Target, the HTH-type transcriptional repressor NsrR: MKLTSYTNYALRSLQLAALKAPDLVRVDDVAHIHGLSRPHIVKIVHELGKAGFLETVRGRRGGFRLGRAPDKIVVGDVVRLTEGPLDVVECFNPEKNTCPLIGICTLSRKMQEATRAFMAVLDDLTIADISANRGQLLDRIAPFEMPRDPEALS

Starting minibinder: SSNLTPQELLDIFDAIMDDFEDAVVKYIVDKDPKKKDGRMLISMLQNLREMILKAKEEYKDSKEAVYWLNNNIREIDEFIAVLRELLQ

The predicted pose of the binder on its target:
Amino acid sequence: MKLTSYTNYALRSLQLAALKAPDLVRVDDVAHIHGLSRPHIVKIVHELGKAGFLETVRGRRGGFRLGRAPDKIVVGDVVRLTEGPLDVVECFNPEKNTCPLIGICTLSRKMQEATRAFMAVLDDLTIADISANRGQLLDRIAPFEMPRDPEALS
Amino acid sequence: SSNLTPQELLDIFDAIMDDFEDAVVKYIVDKDPKKKDGRMLISMLQNLREMILKAKEEYKDSKEAVYWLNNNIREIDEFIAVLRELLQ
């Protein structure tokens, strides 16, 4: 099983917002840290904002911050938002299932159990938990932050 | 126009850029977008880019205006690149 890069960057955006709270995180800083284009980060931030995980501030001095306390943002909930259904095998998706053994298949039942166990680990994890070593994380990201003040660029 | 302060100019472009970002995001997240709408967005972004270049020349003595207008141009170029990728 492999989570998408989209999910990874969504979790990292939330982590960065937790580390920088109460200050705004700039979209350009996230893009720079991960080597991604701004529109990709904007798409992620838009989806997280619609779900209430982030709050955005518009304008050239804007950015985003957490929309909830970091201990109220469950990693499993974010993964469900960004990955959608975790259909490990085709028979988890009724629209695509061609297996005649549905409902009685031991493999399908065990794979459902494995999926639930995977999500149970993530459901016991919050953004607060992955941001607990704040000082070390901030030191690692400091060189990637872009100046916002025009005077700093002279 | 030359009657606006640099701050007033930048506030106007902030509003315009916010509207275009909303439109680009809406297009990107659409599960079945019309290619015609993407091409129209690119054309409108190109026109905005030209307006910003003119404003940058008019306000060239303001370091703040030049900095943020250059940032707007970079953002527009990234929007166009993503839209072109999607239209392939």

All structures and binding changes below are computed predictions, not measurements.

## Trial 1: K63Q

The predicted outcome of K63Q is no real change in binding to the target. On binder helix 3, K63 only grazes target S154, and glutamine makes similarly faint contact with target P150. Elsewhere, binder E78 picks up packing against target S37. Position 63 seems too peripheral for its charge to matter much. The starting design remains the baseline.

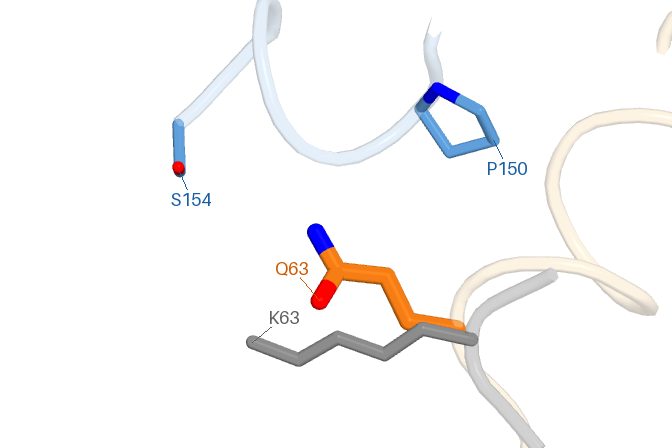
K63Q beside target P150 and S154, with the old side chain in gray, the new one in orange and target residues in blue. Throughout, dashed lines are the polar contacts of just the one model drawn; some don't hold up in repeat predictions, and the text doesn't count them.

## Trial 2: W68F

The W68F variant's predicted affinity for the target drops sharply. In the baseline, W68 on binder helix 3 lies against target R60. With phenylalanine, the binder cannot be placed reliably, so its new contacts are unknown. Tryptophan offers arginine a broad, electron-rich surface, which the smaller ring may fail to replace. W68 stays.

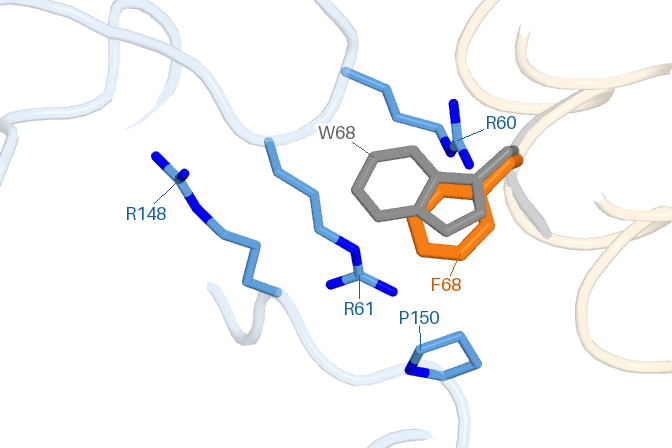
W68F laid onto the earlier design's pose, with target R60, R61, R148 and P150.

## Trial 3: L10E

The computed consequence of L10E is greatly weakened binding. L10, on binder helix 1, also rests against target R60, and the variant yields no dependable bound structure. Glutamate might seem a natural partner for arginine, but binder D11 and D14 already form salt bridges with R60. Another acid plausibly crowds these negative charges while removing nonpolar packing. The baseline keeps L10.

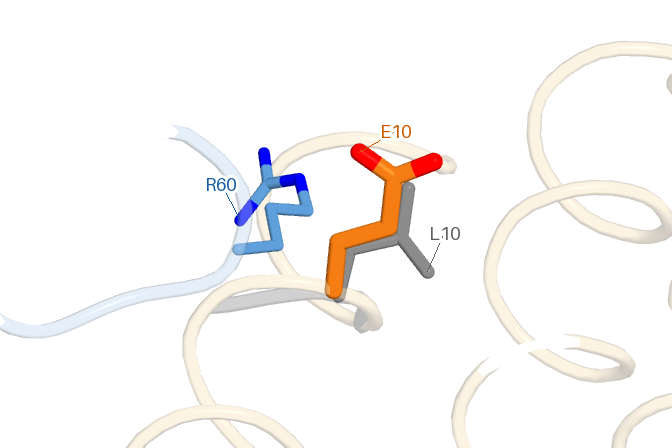
L10E superimposed on the earlier design's pose, with target R60.

## Trial 4: E78V

If the binder acquires E78V, the complex is expected to be less stable. E78, on binder helix 3, packs against target P39, whereas the valine variant's placement is too uncertain to assign contacts. Although a nonpolar group could suit proline, valine is short, branched near the backbone and less favorable in helices. Lost reach or a less stable helix could explain the result. E78 is retained.

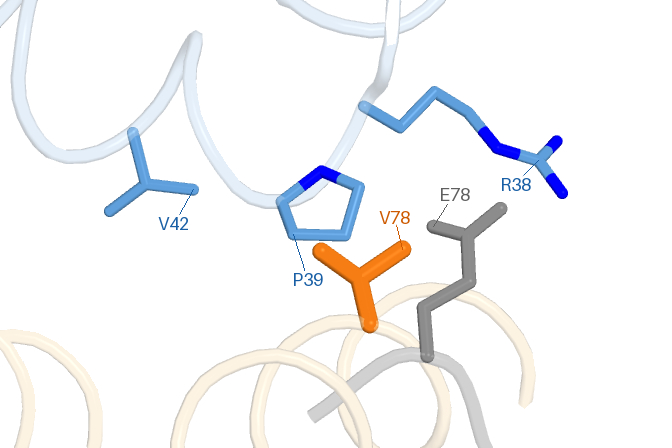
E78V with target R38, P39 and V42.

## Trial 5: K63M

The K63M form of the binder is predicted to grip the target about as tightly as the baseline. Like glutamine, methionine exchanges a glancing contact with target S154 for one with target P150. Charged, polar and nonpolar side chains fare alike here, suggesting that this helix 3 position contributes little. The baseline is unchanged.

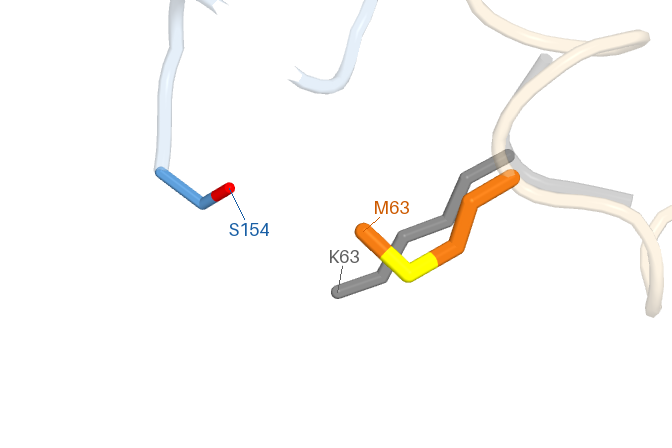
K63M with target S154.

## Trial 6: D14W

The predicted binding outlook for D14W is strongly negative. D14, on binder helix 1, packs against target G59 and R60, hydrogen-bonds to the R60 backbone and forms a salt bridge with its side chain. No trustworthy arrangement emerges for the variant. Tryptophan cannot reproduce the carboxylate's chemistry and may be too bulky so close to the target's loop. D14 stays.

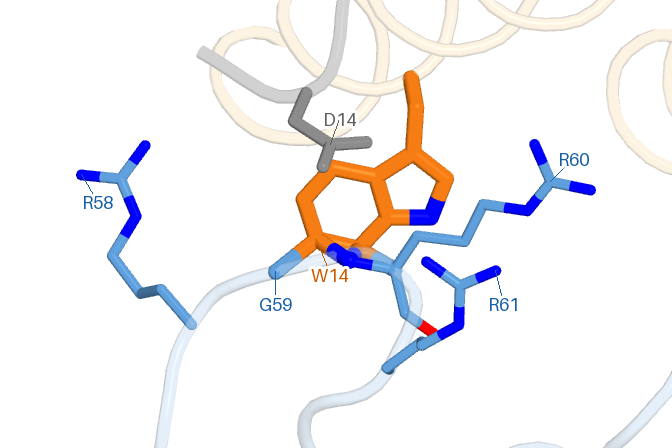
D14W with target R58, G59, R60 and R61.

## Trial 7: I28M

The modelled outcome of I28M is a large gain in binding to the target. On binder helix 1, I28 contacts target K43. Methionine keeps that contact and also reaches target P39. Its longer, flexible, unbranched chain probably fits better across the proline ring and the hydrocarbon portion of the lysine. The I28M variant becomes the baseline.

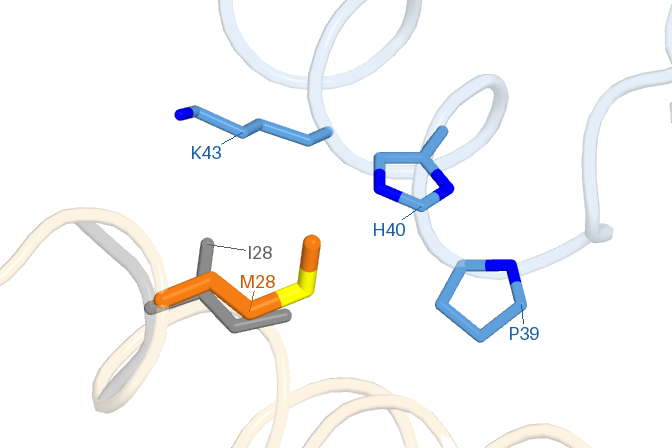
I28M with target P39, H40 and K43.

## Trial 8: N71K

The N71K variant's predicted affinity for the target increases. N71, on binder helix 3, only brushes target D28, while lysine forms a salt bridge with it, despite coming near the like charge of target R38. Binder R74 loses its own bridge to D28, and binder E78 gains packing against target S37 and a hydrogen bond to the target R38 backbone. The benefit may come from a better-placed partner for D28, these neighboring adjustments, or both. N71K joins I28M in the baseline.

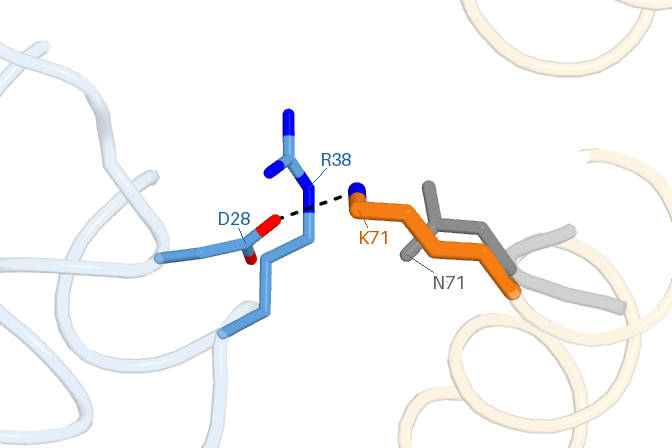
N71K with target D28 and R38.

## Trial 9: K71I

The expected consequence of K71I is weakened binding. Isoleucine removes the like-charge approach to target R38, but it also reduces the salt bridge with target D28 to a marginal touch. Both asparagine and isoleucine trail lysine at this helix 3 position, suggesting that a long, positive side chain gains more from D28 than it loses to R38. The baseline keeps K71.

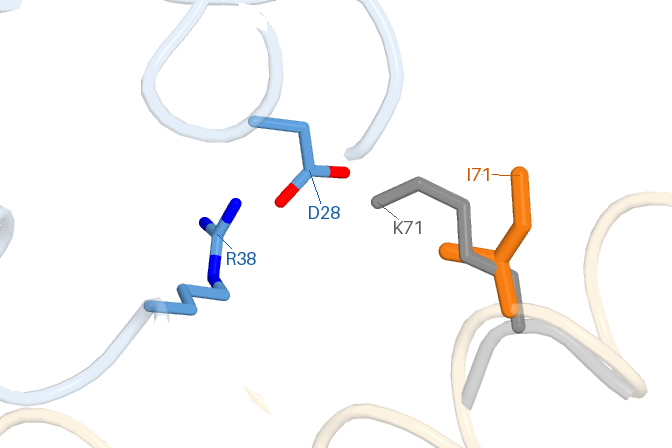
K71I with target D28 and R38.

## Trial 10: D32N

With D32N in the binder, the complex is predicted to be about as stable as before. Position 32 lies in a binder loop, where neither aspartate nor asparagine makes lasting contact with the target. That probably explains why removing the charge matters so little. The substitution is not carried forward.

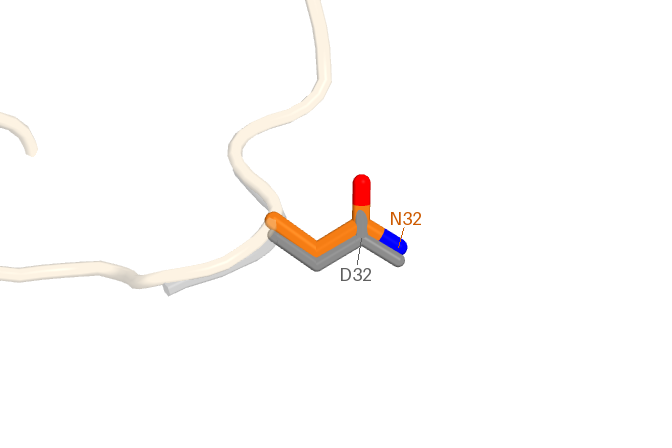
D32N, with no target residue near enough to be drawn.

## Trial 11: K71N and E78A

The form carrying K71N and E78A is predicted to grip the target less tightly. Both positions are on binder helix 3. Returning to N71 gives up the salt bridge with target D28. Binder A78 still touches target P39 but lacks glutamate's packing against target S37 and its hydrogen bond to the target R38 backbone. Trial 8 already shows asparagine trailing lysine, so any additional cost of alanine is uncertain. Neither substitution is kept.

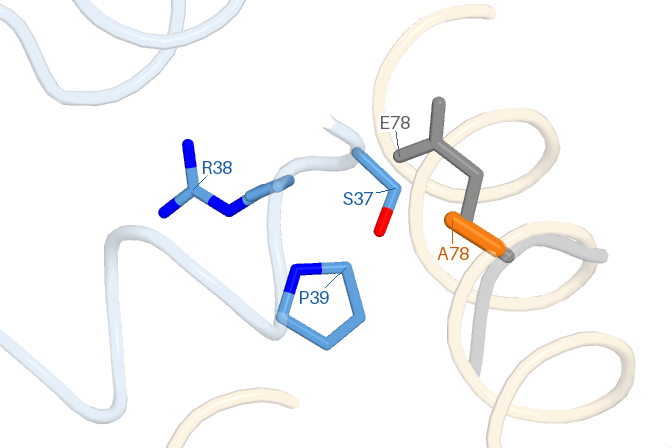
E78A with target S37, R38 and P39.

## Trial 12: V25H and E78N

For V25H with E78N, the computed binding outlook is strongly negative. On binder helix 1, V25 sits against target V42 and H46, while histidine contacts target K43 and H46. On binder helix 3, N78 keeps the packing against target S37 and P39 but loses the hydrogen bond to the target R38 backbone. Binder W68 adds contact with target R61. A poorer nonpolar fit near V42 and the missing hydrogen bond are both plausible causes, and this trial cannot separate them. The baseline stands.

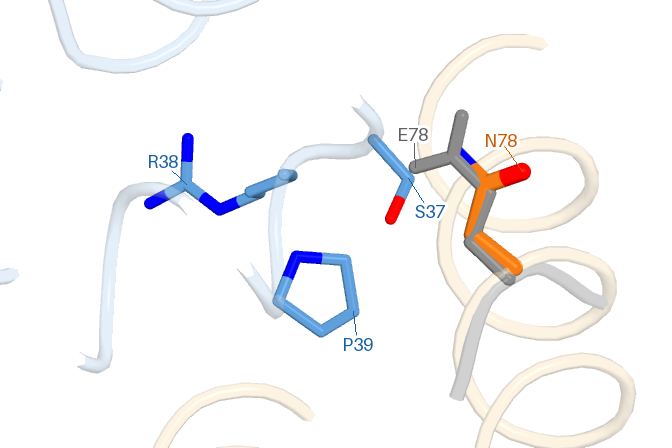
E78N with target S37, R38 and P39.

## Trial 13: D18L

The predicted outcome of D18L is a loss of binding to the target. D18, on binder helix 1, engages target R58 through packing, a salt bridge and a backbone hydrogen bond, and it also hydrogen-bonds to the target G59 backbone. Leucine preserves only the packing, suggesting that this loop favors a polar, acidic partner.

Other shifts may contribute. Binder V25 loses target H46, binder M28 loses target K43, and binder E64 nears the like charge of target D149. New packing of binder Y67 against D149 and binder W68 against target R61 does not appear to compensate. D18 stays.

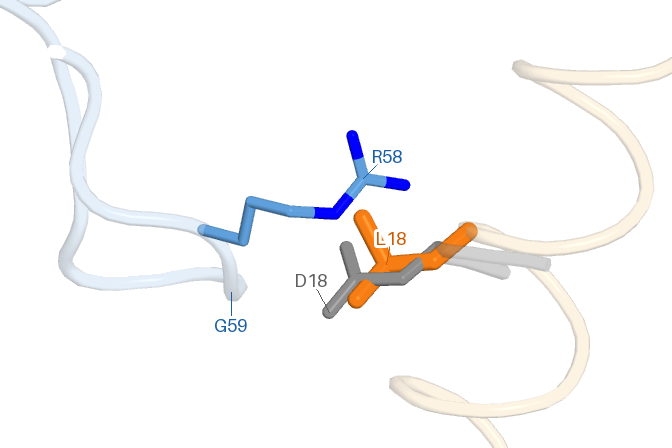
D18L with target R58 and G59.

## Trial 14: D11F and F79V

Modelled affinity for the target decreases in the variant with D11F and F79V. On binder helix 1, phenylalanine replaces the D11 salt bridge to target R60 with a faint contact. Nearby, binder D14 loses its packing against target G59 and its hydrogen bond to the R60 backbone, and binder D18 loses its backbone hydrogen bond with target R58. On binder helix 3, V79 contacts target P39 as F79 does. The contacts suggest a loosened hold on the target's loop, but neither substitution is tested alone. Both are dropped.

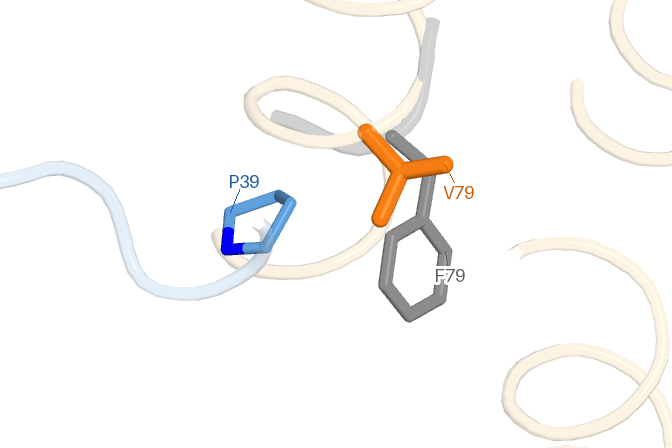
F79V with target P39.

## Trial 15: E75D and F79M

The predicted consequence of E75D with F79M is strengthened binding. On binder helix 3, D75 still packs against target R38 and remains near the like charge of target D28, but it lacks the salt bridge that E75 makes with R38. Binder M79 only skims target P39, where F79 packs against it. Binder V25 gains contact with target K43. These mostly reduced contacts do not explain the improvement, and neither substitution can be credited alone. Both enter the baseline.

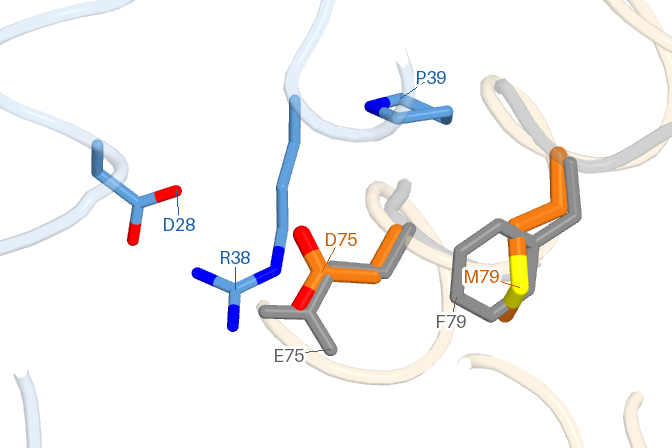
E75D and F79M with target D28, R38 and P39.

## Final design

The best design carries I28M, N71K, E75D and F79M. Its predicted binding is far better than that of the starting design, and its interface is modelled with confidence.

Final sequence: SSNLTPQELLDIFDAIMDDFEDAVVKYMVDKDPKKKDGRMLISMLQNLREMILKAKEEYKDSKEAVYWLNKNIRDIDEMIAVLRELLQ

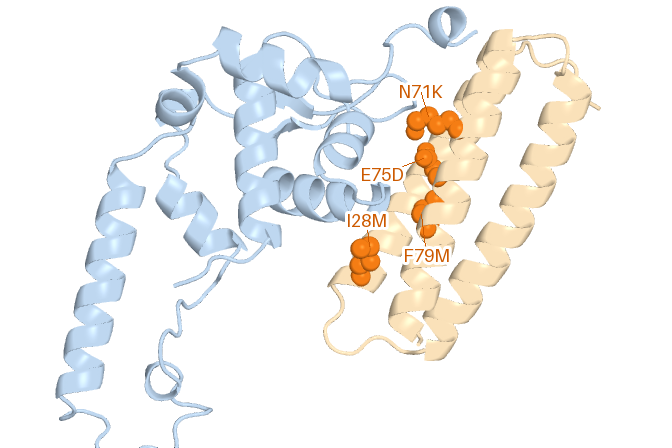
The whole final complex, with the target in pale blue, the binder in pale orange and side chains that differ from the start as orange spheres.

## What this target wants from a binder

Along the target's arginine-rich loop, R58 to R61, the predictions favor acids supported by packing. Binder D11 and D14 pair with target R60, binder D18 and D22 with target R58, and binder E64 with target R61. Binder L10 and the large ring of W68 supply packing against target R60.

On the target's helical surface from P39 to H46, the predictions favor nonpolar binder residues: V25, V29, V82 and especially a flexible methionine at 28. Nearby, binder E21 pairs with target R38, binder E78 reaches that residue's backbone, and lysine at binder position 71 suits target D28. Binder D75 and M79 are supported only as a pair, while positions 32 and 63 tolerate the substitutions tried.

The predictions argue against bulky nonpolar replacements for binder D14 or D18, an acid at 10, a smaller ring at 68, a neutral residue at 71 and valine at 78. They also disfavor V25H combined with E78N, and D11F combined with F79V.